Design review of a minibinder against a DUF779 domain-containing protein

The target is a DUF779 domain-containing protein from Rhodocyclales, possibly a single domain of it: MSVVERIVATDSALAFIERLMLKHGPLVLCQAGACREDGAANCLPQGEFIAGTADLILGEIGGCRFYITESQYEYWQYHQLIVDVMTQIGEGGSLSLGDLDGGRLQTRSRVYSTEEWAALSLKPSH

The starting design is a minibinder of 65 residues: SARRLYRSLRDQIDRVRLTPEARERLEALLARIPDASPAEQRRILREMKAVMREFRAERKRREAA

Co-folded model of the target and the binder:
Amino acid sequence: MSVVERIVATDSALAFIERLMLKHGPLVLCQAGACREDGAANCLPQGEFIAGTADLILGEIGGCRFYITESQYEYWQYHQLIVDVMTQIGEGGSLSLGDLDGGRLQTRSRVYSTEEWAALSLKPSH
Amino acid sequence: SARRLYRSLRDQIDRVRLTPEARERLEALLARIPDASPAEQRRILREMKAVMREFRAERKRREAA
């Protein structure tokens, strides 16, 4: 185990992101909603996204930056976040791409092992 | 709940570089959420999604021109 990632994606999520990029160009992803269990990931055209002073770059998936707020990071920092495609379309109020195109990304989480936590690289930066 | 939905949509709108026209339309729709029934919330959300679809389509046309 050489590098432990804070954000990863399933093959289906990567394929979904690729399809969106072909249609809409470069994209940005961000964790939606308040801290809790599973959440939604928002997907926006790069030119739409406004990064605030409280936004951190958690990593990159599918060639897209994934942003998380500092308050979200304080909650999730001990978990790896896993981006997947939602299998059930709920009524969660989303204005992101994907939901408008008939699908949506979700984030799942798992707690790092002690070994993984010890191996984690630098804290995300702005 | 209506409060949770309002806050979520507010956060999402604040992350988008909207035109003044699109922002005004979305703000007006969002302002109705706190007092809306669940059925009305669904209708308002559908309208907000339509505004976003129009906004993105217009942006694409400008970039293609």
């Amino acid at each position: 185990m050489s590098v432990v990632e804070r954000i990863v994606a399933t093959d289906s999520a990567l394929a979904f992101i690729e399809r969106l990029m072909l249609k809409h160009g470069p994209l940005v992803l961000c964790q939606a909603g308040a801290c809790r269990e599973d959440g939604a990931a928002n997907c926006l055209p790069q030119g739409e996204f406004i990064a605030g002073t409280a936004d951190l770059i958690l990593g990159e998936i599918g060639g897209c930056r994934f942003y998380i707020t500092e308050s979200q990071y304080e909650y999730w920092q001990y978990h790896q976040l896993i981006v997947d495609v939602m299998t059930q379309i709920g009524e969660g109020g989303s204005l992101s791409l994907g939901d408008l195109d008939g699908g949506r990304l979700q984030t799942r989480s798992r707690v790092y092992s002690t070994e993984e936590w010890a191996a984690l690289s630098l804290k995300p930066s702005h | 709940s209506a409060r949770r939905l309002y806050r979520s949509l507010r956060d999402q709108i604040d992350r988008v570089r909207l035109t003044p026209e699109a922002r005004e339309r979305l703000e007006a729709l969002l302002a109705r959420i706190p007092d809306a029934s669940p059925a009305e919330q669904r209708r308002i959300l559908r309208e907000m999604k339509a505004v976003m679809r129009e906004f993105r389509a217009e942006r694409k046309r400008r970039e293609a021109a």

The site centres on two stretches of the target. One runs from L44 to D55, mixing hydrophobic L44, F49 and I50 with acidic E48 and D55. The other runs from E91 through a glycine-rich loop and L95 to the helical L97, D99 and L100.

The binder meets these with helix 1 (L9, Q12, R15), the following loop (V16, R17) and one face of helix 3 (R42 to K60). Below, target residues are marked as such and all others belong to the binder. Each design is built on, and compared with, the baseline, meaning the best design so far. All structures and binding outcomes here are predicted by computation, and none has been measured.

Against this target, the R56P design is predicted to be a far worse binder than the baseline. In helix 3, R56 forms a salt bridge with target E48, hydrogen bonds to the backbone of target L95 and rests against target L97. The proline variant cannot be placed reliably on the target. Proline removes that side chain and probably also disrupts the helix, so the result says little about a need for arginine itself.

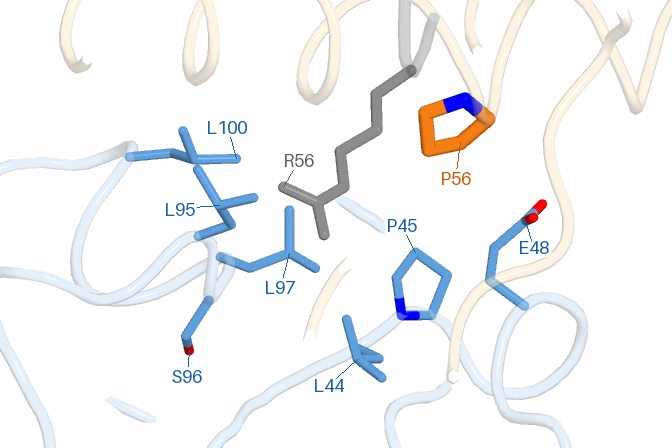
R56P, with the old side chain in gray, the new one in orange, and target residues including E48, L95 and L97 in blue. Here and below, any dashes link polar atoms that lie close in one sampled model; a bond that most other predictions lack is treated as absent in the text.

Following M48F, the target is expected to be bound less well than by the baseline. Both methionine and phenylalanine reach target L95 from this helix 3 position, and in the variant Q12 also packs against that leucine. However, L9 loses target L95 and V16 loses target L44. The rigid ring may crowd neighbours that the flexible methionine accommodates.

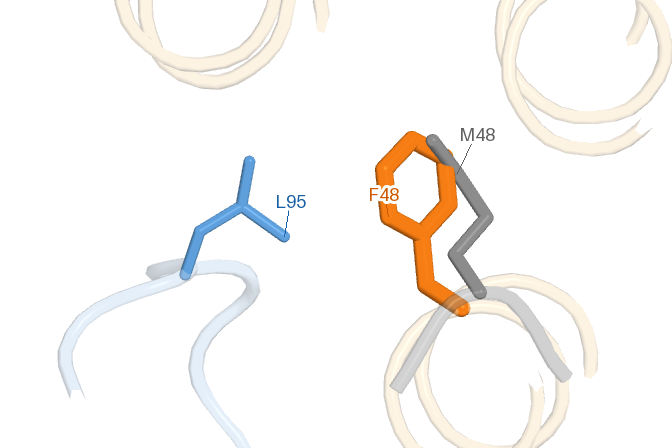
M48F beside target L95.

Swap in D35G and the design is predicted to bind much like the baseline. Position 35 lies in helix 2 and makes no lasting contact with the target as either residue, which fits the neutral result. The mutation is not carried forward.

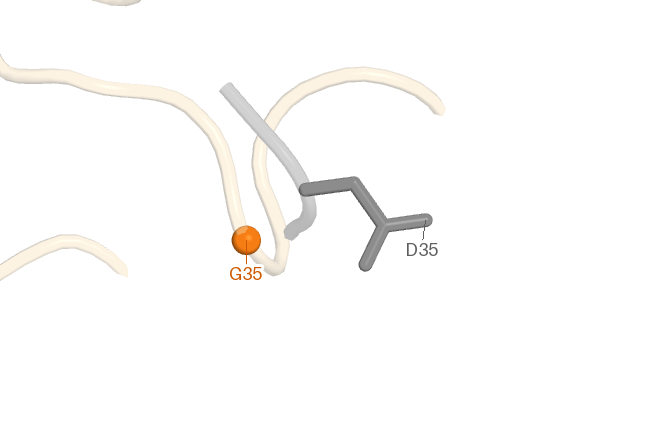
D35G, with no target residue near enough to be drawn.

Upon R17Q/F55P, the modelled complex forms far less readily. In the loop, R17 hydrogen bonds to the backbone of target G47 and E48 and lies against target E48 and I50, while F55 in helix 3 also leans on target E48. The variant has no dependable bound arrangement. A proline within the helix and the loss of arginine are both plausible causes, and this design cannot separate them.

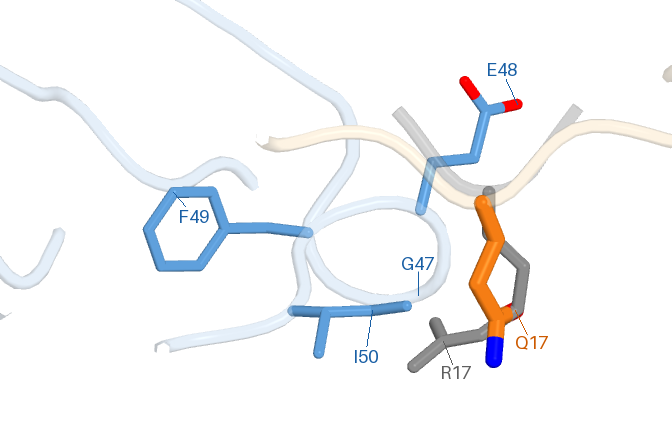
R17Q near target G47, E48, F49 and I50.

The model suggests that R15Q leaves affinity for the target lower than before. At the end of helix 1, R15 sits against target F49, shares a backbone hydrogen bond with target I50 and forms a salt bridge with target D55. Glutamine keeps the packing and the backbone bond but loses the link to the aspartate, which is the likely cost. A new contact between R53 and target L100 does not make up for it.

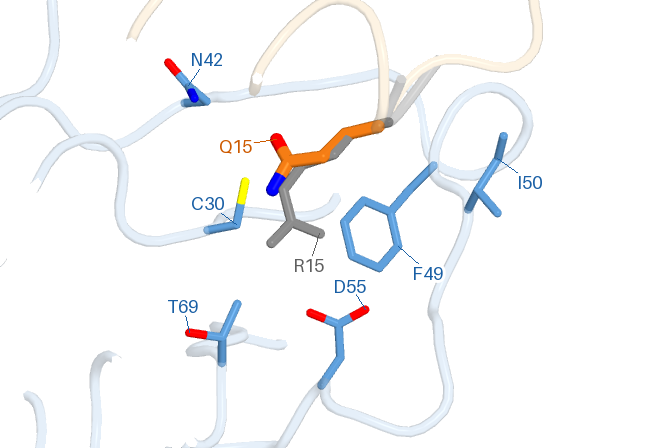
R15Q with target residues including F49, I50 and D55.

As a binder of this target, the R15Y design is computed to be worse than the baseline. Tyrosine retains the contacts with target F49 and I50, adds packing against target C30 and D55, and replaces the salt bridge with a hydrogen bond. The large ring may fit awkwardly, but the contacts alone do not explain the decline.

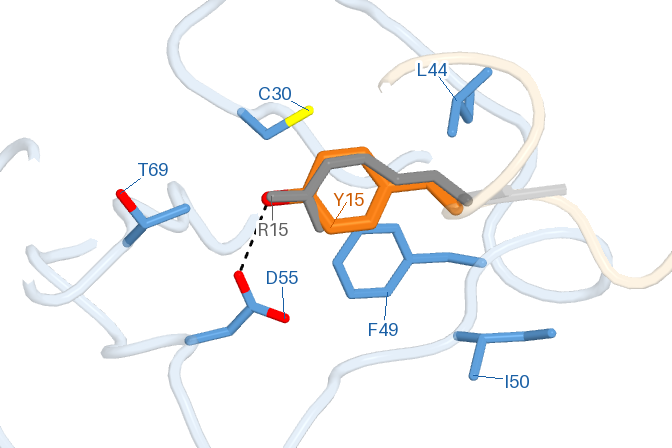
R15Y among target C30, F49, I50 and D55.

With R15H, the target is expected to be bound better than by the baseline. Histidine keeps the packing on target F49 and the backbone bond to target I50, and it both touches and hydrogen bonds to target D55 in place of the salt bridge. Tyrosine makes similar contacts, so the advantage may lie in reaching the aspartate with a smaller ring. This design becomes the baseline.

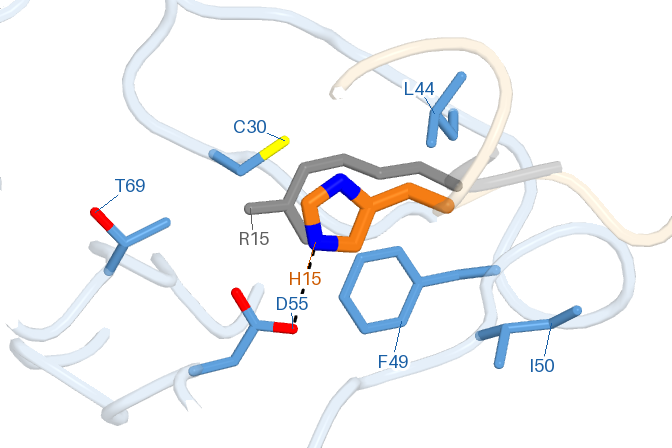
R15H next to target F49, I50 and D55.

Introduce I13F/M48E and the design ends up a far weaker binder in the prediction. Position 13 in helix 1 only grazes target L95 before and after. M48 packs against that leucine, whereas the new glutamate merely brushes target G93, S94 and L95. L9, Q12 and V16 also lose their packing on target L95, N42 and L44, respectively. A charge beside a hydrophobic patch is a likely problem, although the bulkier F13 may contribute.

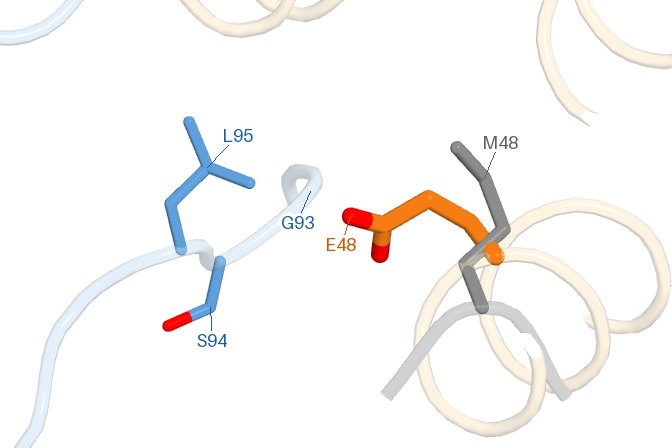
M48E facing target G93, S94 and L95.

Upon L45Y/R56Q, the complex is predicted to form much less readily. In helix 3, L45 contacts target G93, and tyrosine extends this to target S94 and L95, with a hydrogen bond to the serine's backbone. Q56 stays against target L97 but gives up the salt bridge to target E48 and the bond to the backbone of target L95. Elsewhere, R4 loses a salt bridge with target E37, and V16 leaves target E48. Either mutation could be responsible.

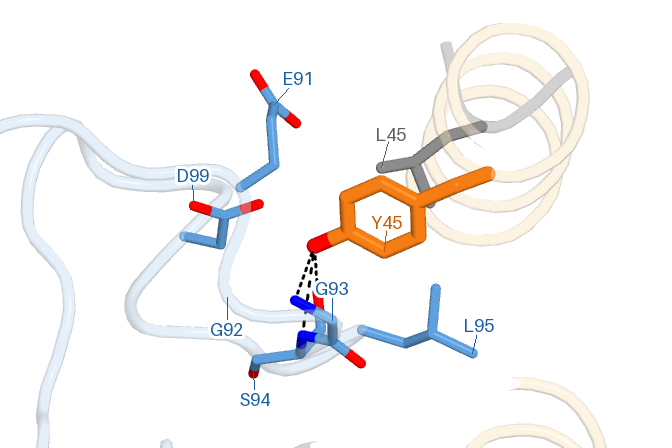
L45Y along the target loop from E91 to L95.

Modelling puts the affinity of the R17F design far below the baseline's. Phenylalanine preserves the backbone hydrogen bond with target E48 and the packing on target I50, but it no longer lies against the glutamate, and H15 stops packing on target D55. A long, positively charged side chain probably suits this acidic edge better than a neutral ring does.

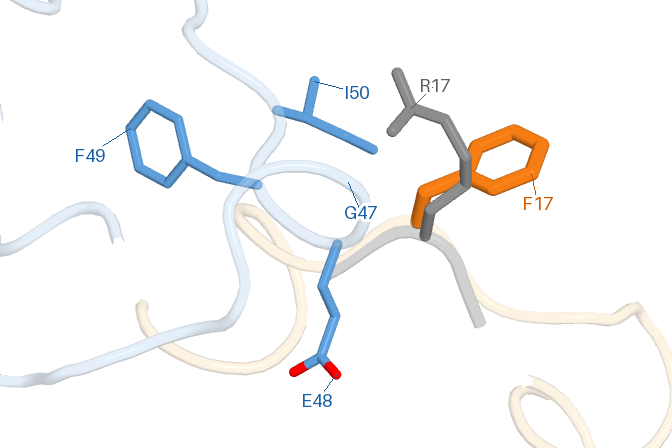
R17F beside target E48 and I50.

For this target, the D11T design is predicted to be about as good a binder as the baseline. Neither aspartate nor threonine holds a persistent target contact from this helix 1 position, so there seems little to gain or lose. The baseline keeps D11.

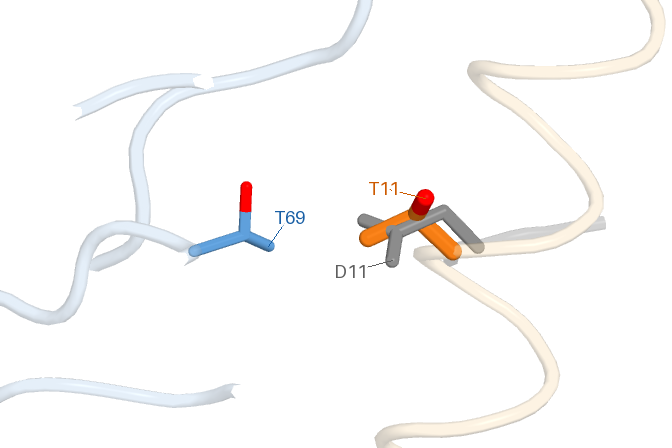
D11T with target T69.

Following L9V/K49H, the target is expected to be held more weakly than by the baseline. L9 reaches target L95 from helix 1, and the shorter valine makes no stable contact. In helix 3, K49 has a salt bridge with target D99 and packs on target L100, while histidine instead bonds to the backbone of target S94 and touches target L95. Lost hydrophobic reach, lost charge pairing or both could account for the result.

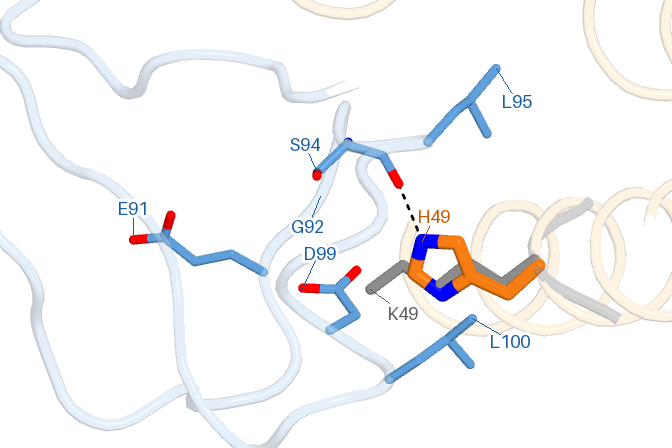
K49H near target S94, L95, D99 and L100.

Swap in V16Y and the result is a weaker predicted binder. The loop valine sits against target L44 and E48. Tyrosine keeps target L44 but trades the glutamate for target L95, suggesting that a compact side chain seats this loop better.

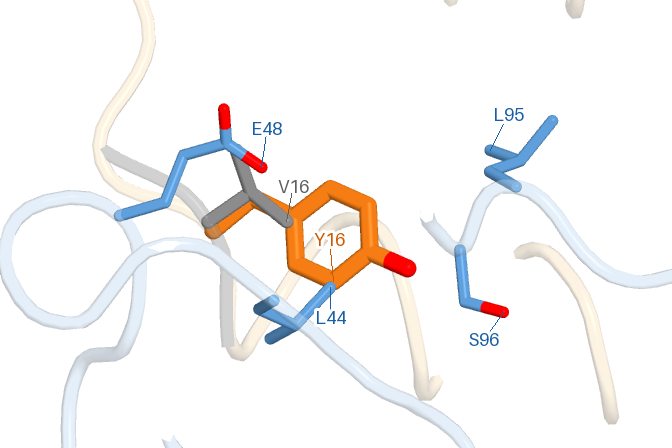
V16Y among target L44, E48 and L95.

With M48A/R59F, the computed complex forms less readily. Alanine at 48 still contacts target L95. Further along helix 3, F59 keeps the arginine's packing on target G47 and E48 but cannot make its salt bridge to the glutamate. Q12 loses target N42 and its bonds to the backbone of target G93 and L95, while R7, D11 and L45 gain contacts with target G33, N42 and L95, respectively. The missing charge and the reduced bulk at 48 may each matter.

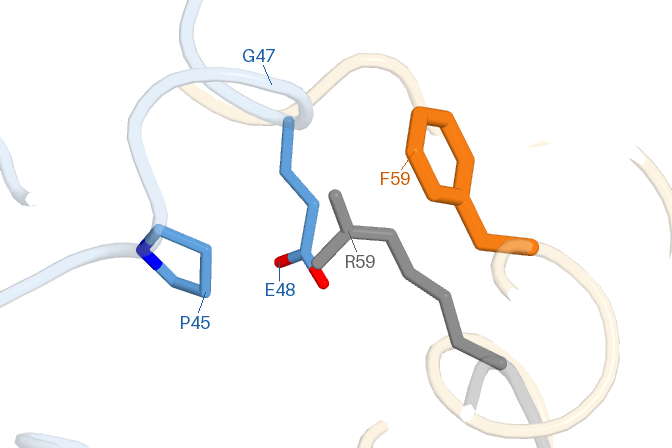
R59F beside target P45, G47 and E48.

The model suggests that R17F/R56L leaves affinity far lower than before. F17 here retains the arginine's contacts with target E48 and I50. L56 gives up the polar bonds to target E48 and L95 and packs against target P45 and L97. H15 also loses its packing on target D55, as does V16 on target E48. Since R17F alone causes a large predicted drop, this result cannot be pinned on the leucine.

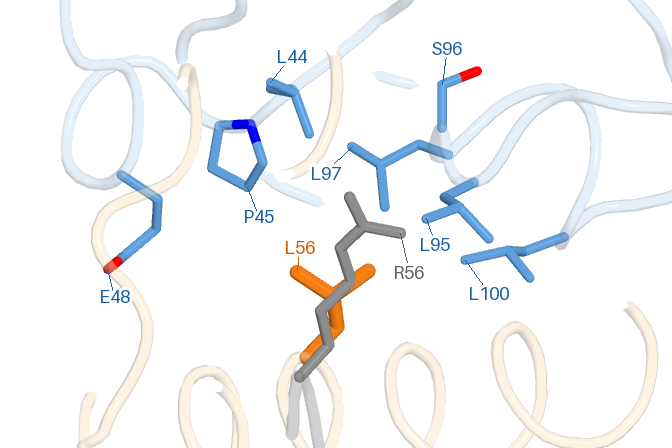
R56L with target residues including P45, E48 and L97.

Against this target, the Q12V design is predicted to be a better binder than the baseline. In helix 1, Q12 touches target N42 and hydrogen bonds to the backbone of target G93 and L95. Valine exchanges all of this for packing against target L95, and K49 loses its salt bridge with target D99. Covering the leucine with a nonpolar side chain apparently outweighs those polar contacts, perhaps because they must compete with water. Q12V joins R15H in the baseline.

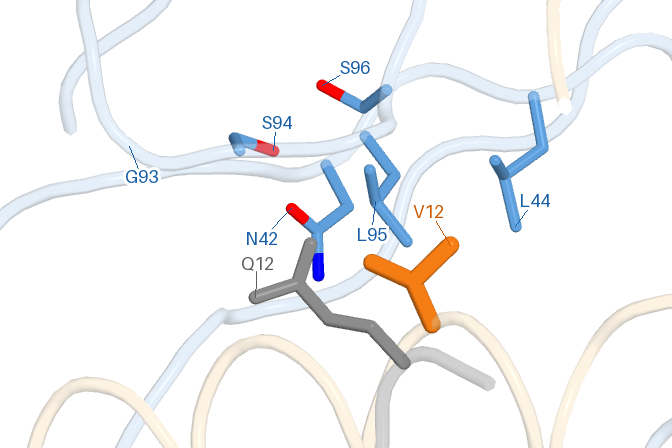
Q12V near target N42, L44, G93 and L95.

Following H15R/R56L, the target is expected to be bound better than by the baseline. Arginine at 15 restores the salt bridge with target D55, keeps target F49 and adds a further hydrogen bond to the backbone of target I50. L56 rests on target L97, without the former bonds to target E48 and L95. Around them, V12 gains target L44, M52 moves from target L95 to target L100, and R53 bonds to the backbone of target L100. Meanwhile V16 loses target E48, and R59 loses a bond to target G47. Because histidine beats arginine at 15 in the earlier comparison, the leucine may drive the gain, but the surroundings now differ and no design tests R56L alone. Both mutations are kept.

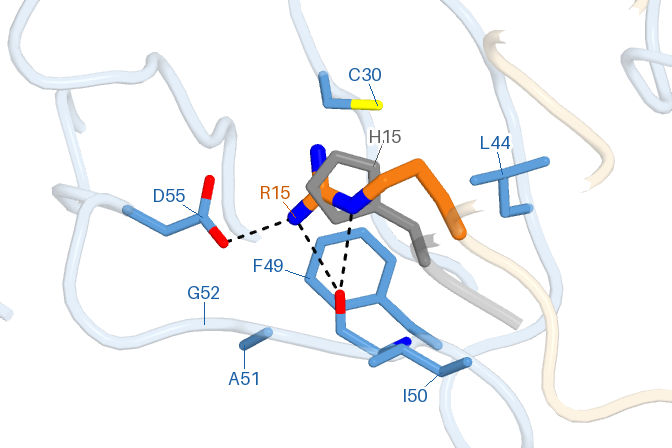
H15R beside target F49, I50 and D55.

That design is the best overall and is predicted to bind far better than the start, with a confidently modelled interface. With position 15 back to arginine, its net change is Q12V/R56L: SARRLYRSLRDVIDRVRLTPEARERLEALLARIPDASPAEQRRILREMKAVMREFLAERKRREAA

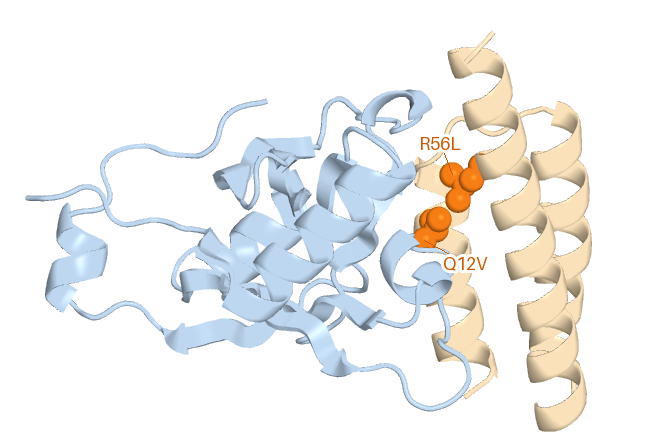
The whole final complex, with the target in pale blue, the binder in pale orange and the side chains that differ from the start as orange spheres.

The predictions favor a binder that covers the target's leucines with nonpolar, nonaromatic side chains. L9, V12, I13 and M48 gather around target L95, V12 and V16 meet target L44, and M52 and L56 meet target L100 and L97, respectively. Valine at 12 is supported by a single mutation, whereas leucine at 56 is supported only in combination.

Along the acidic edge, they favor backbone pairing of positions 15 and 17 with target I50 and E48. Position 15 suits arginine or histidine, which engage target D55, more than glutamine or tyrosine. Position 17 does best with arginine lying against target E48, and R59 is worth keeping for its salt bridge to the same residue, on less direct evidence. The predictions argue against aromatic replacements at 16, 17 and 48, against proline in helix 3 and, less certainly, against a negative charge at 48.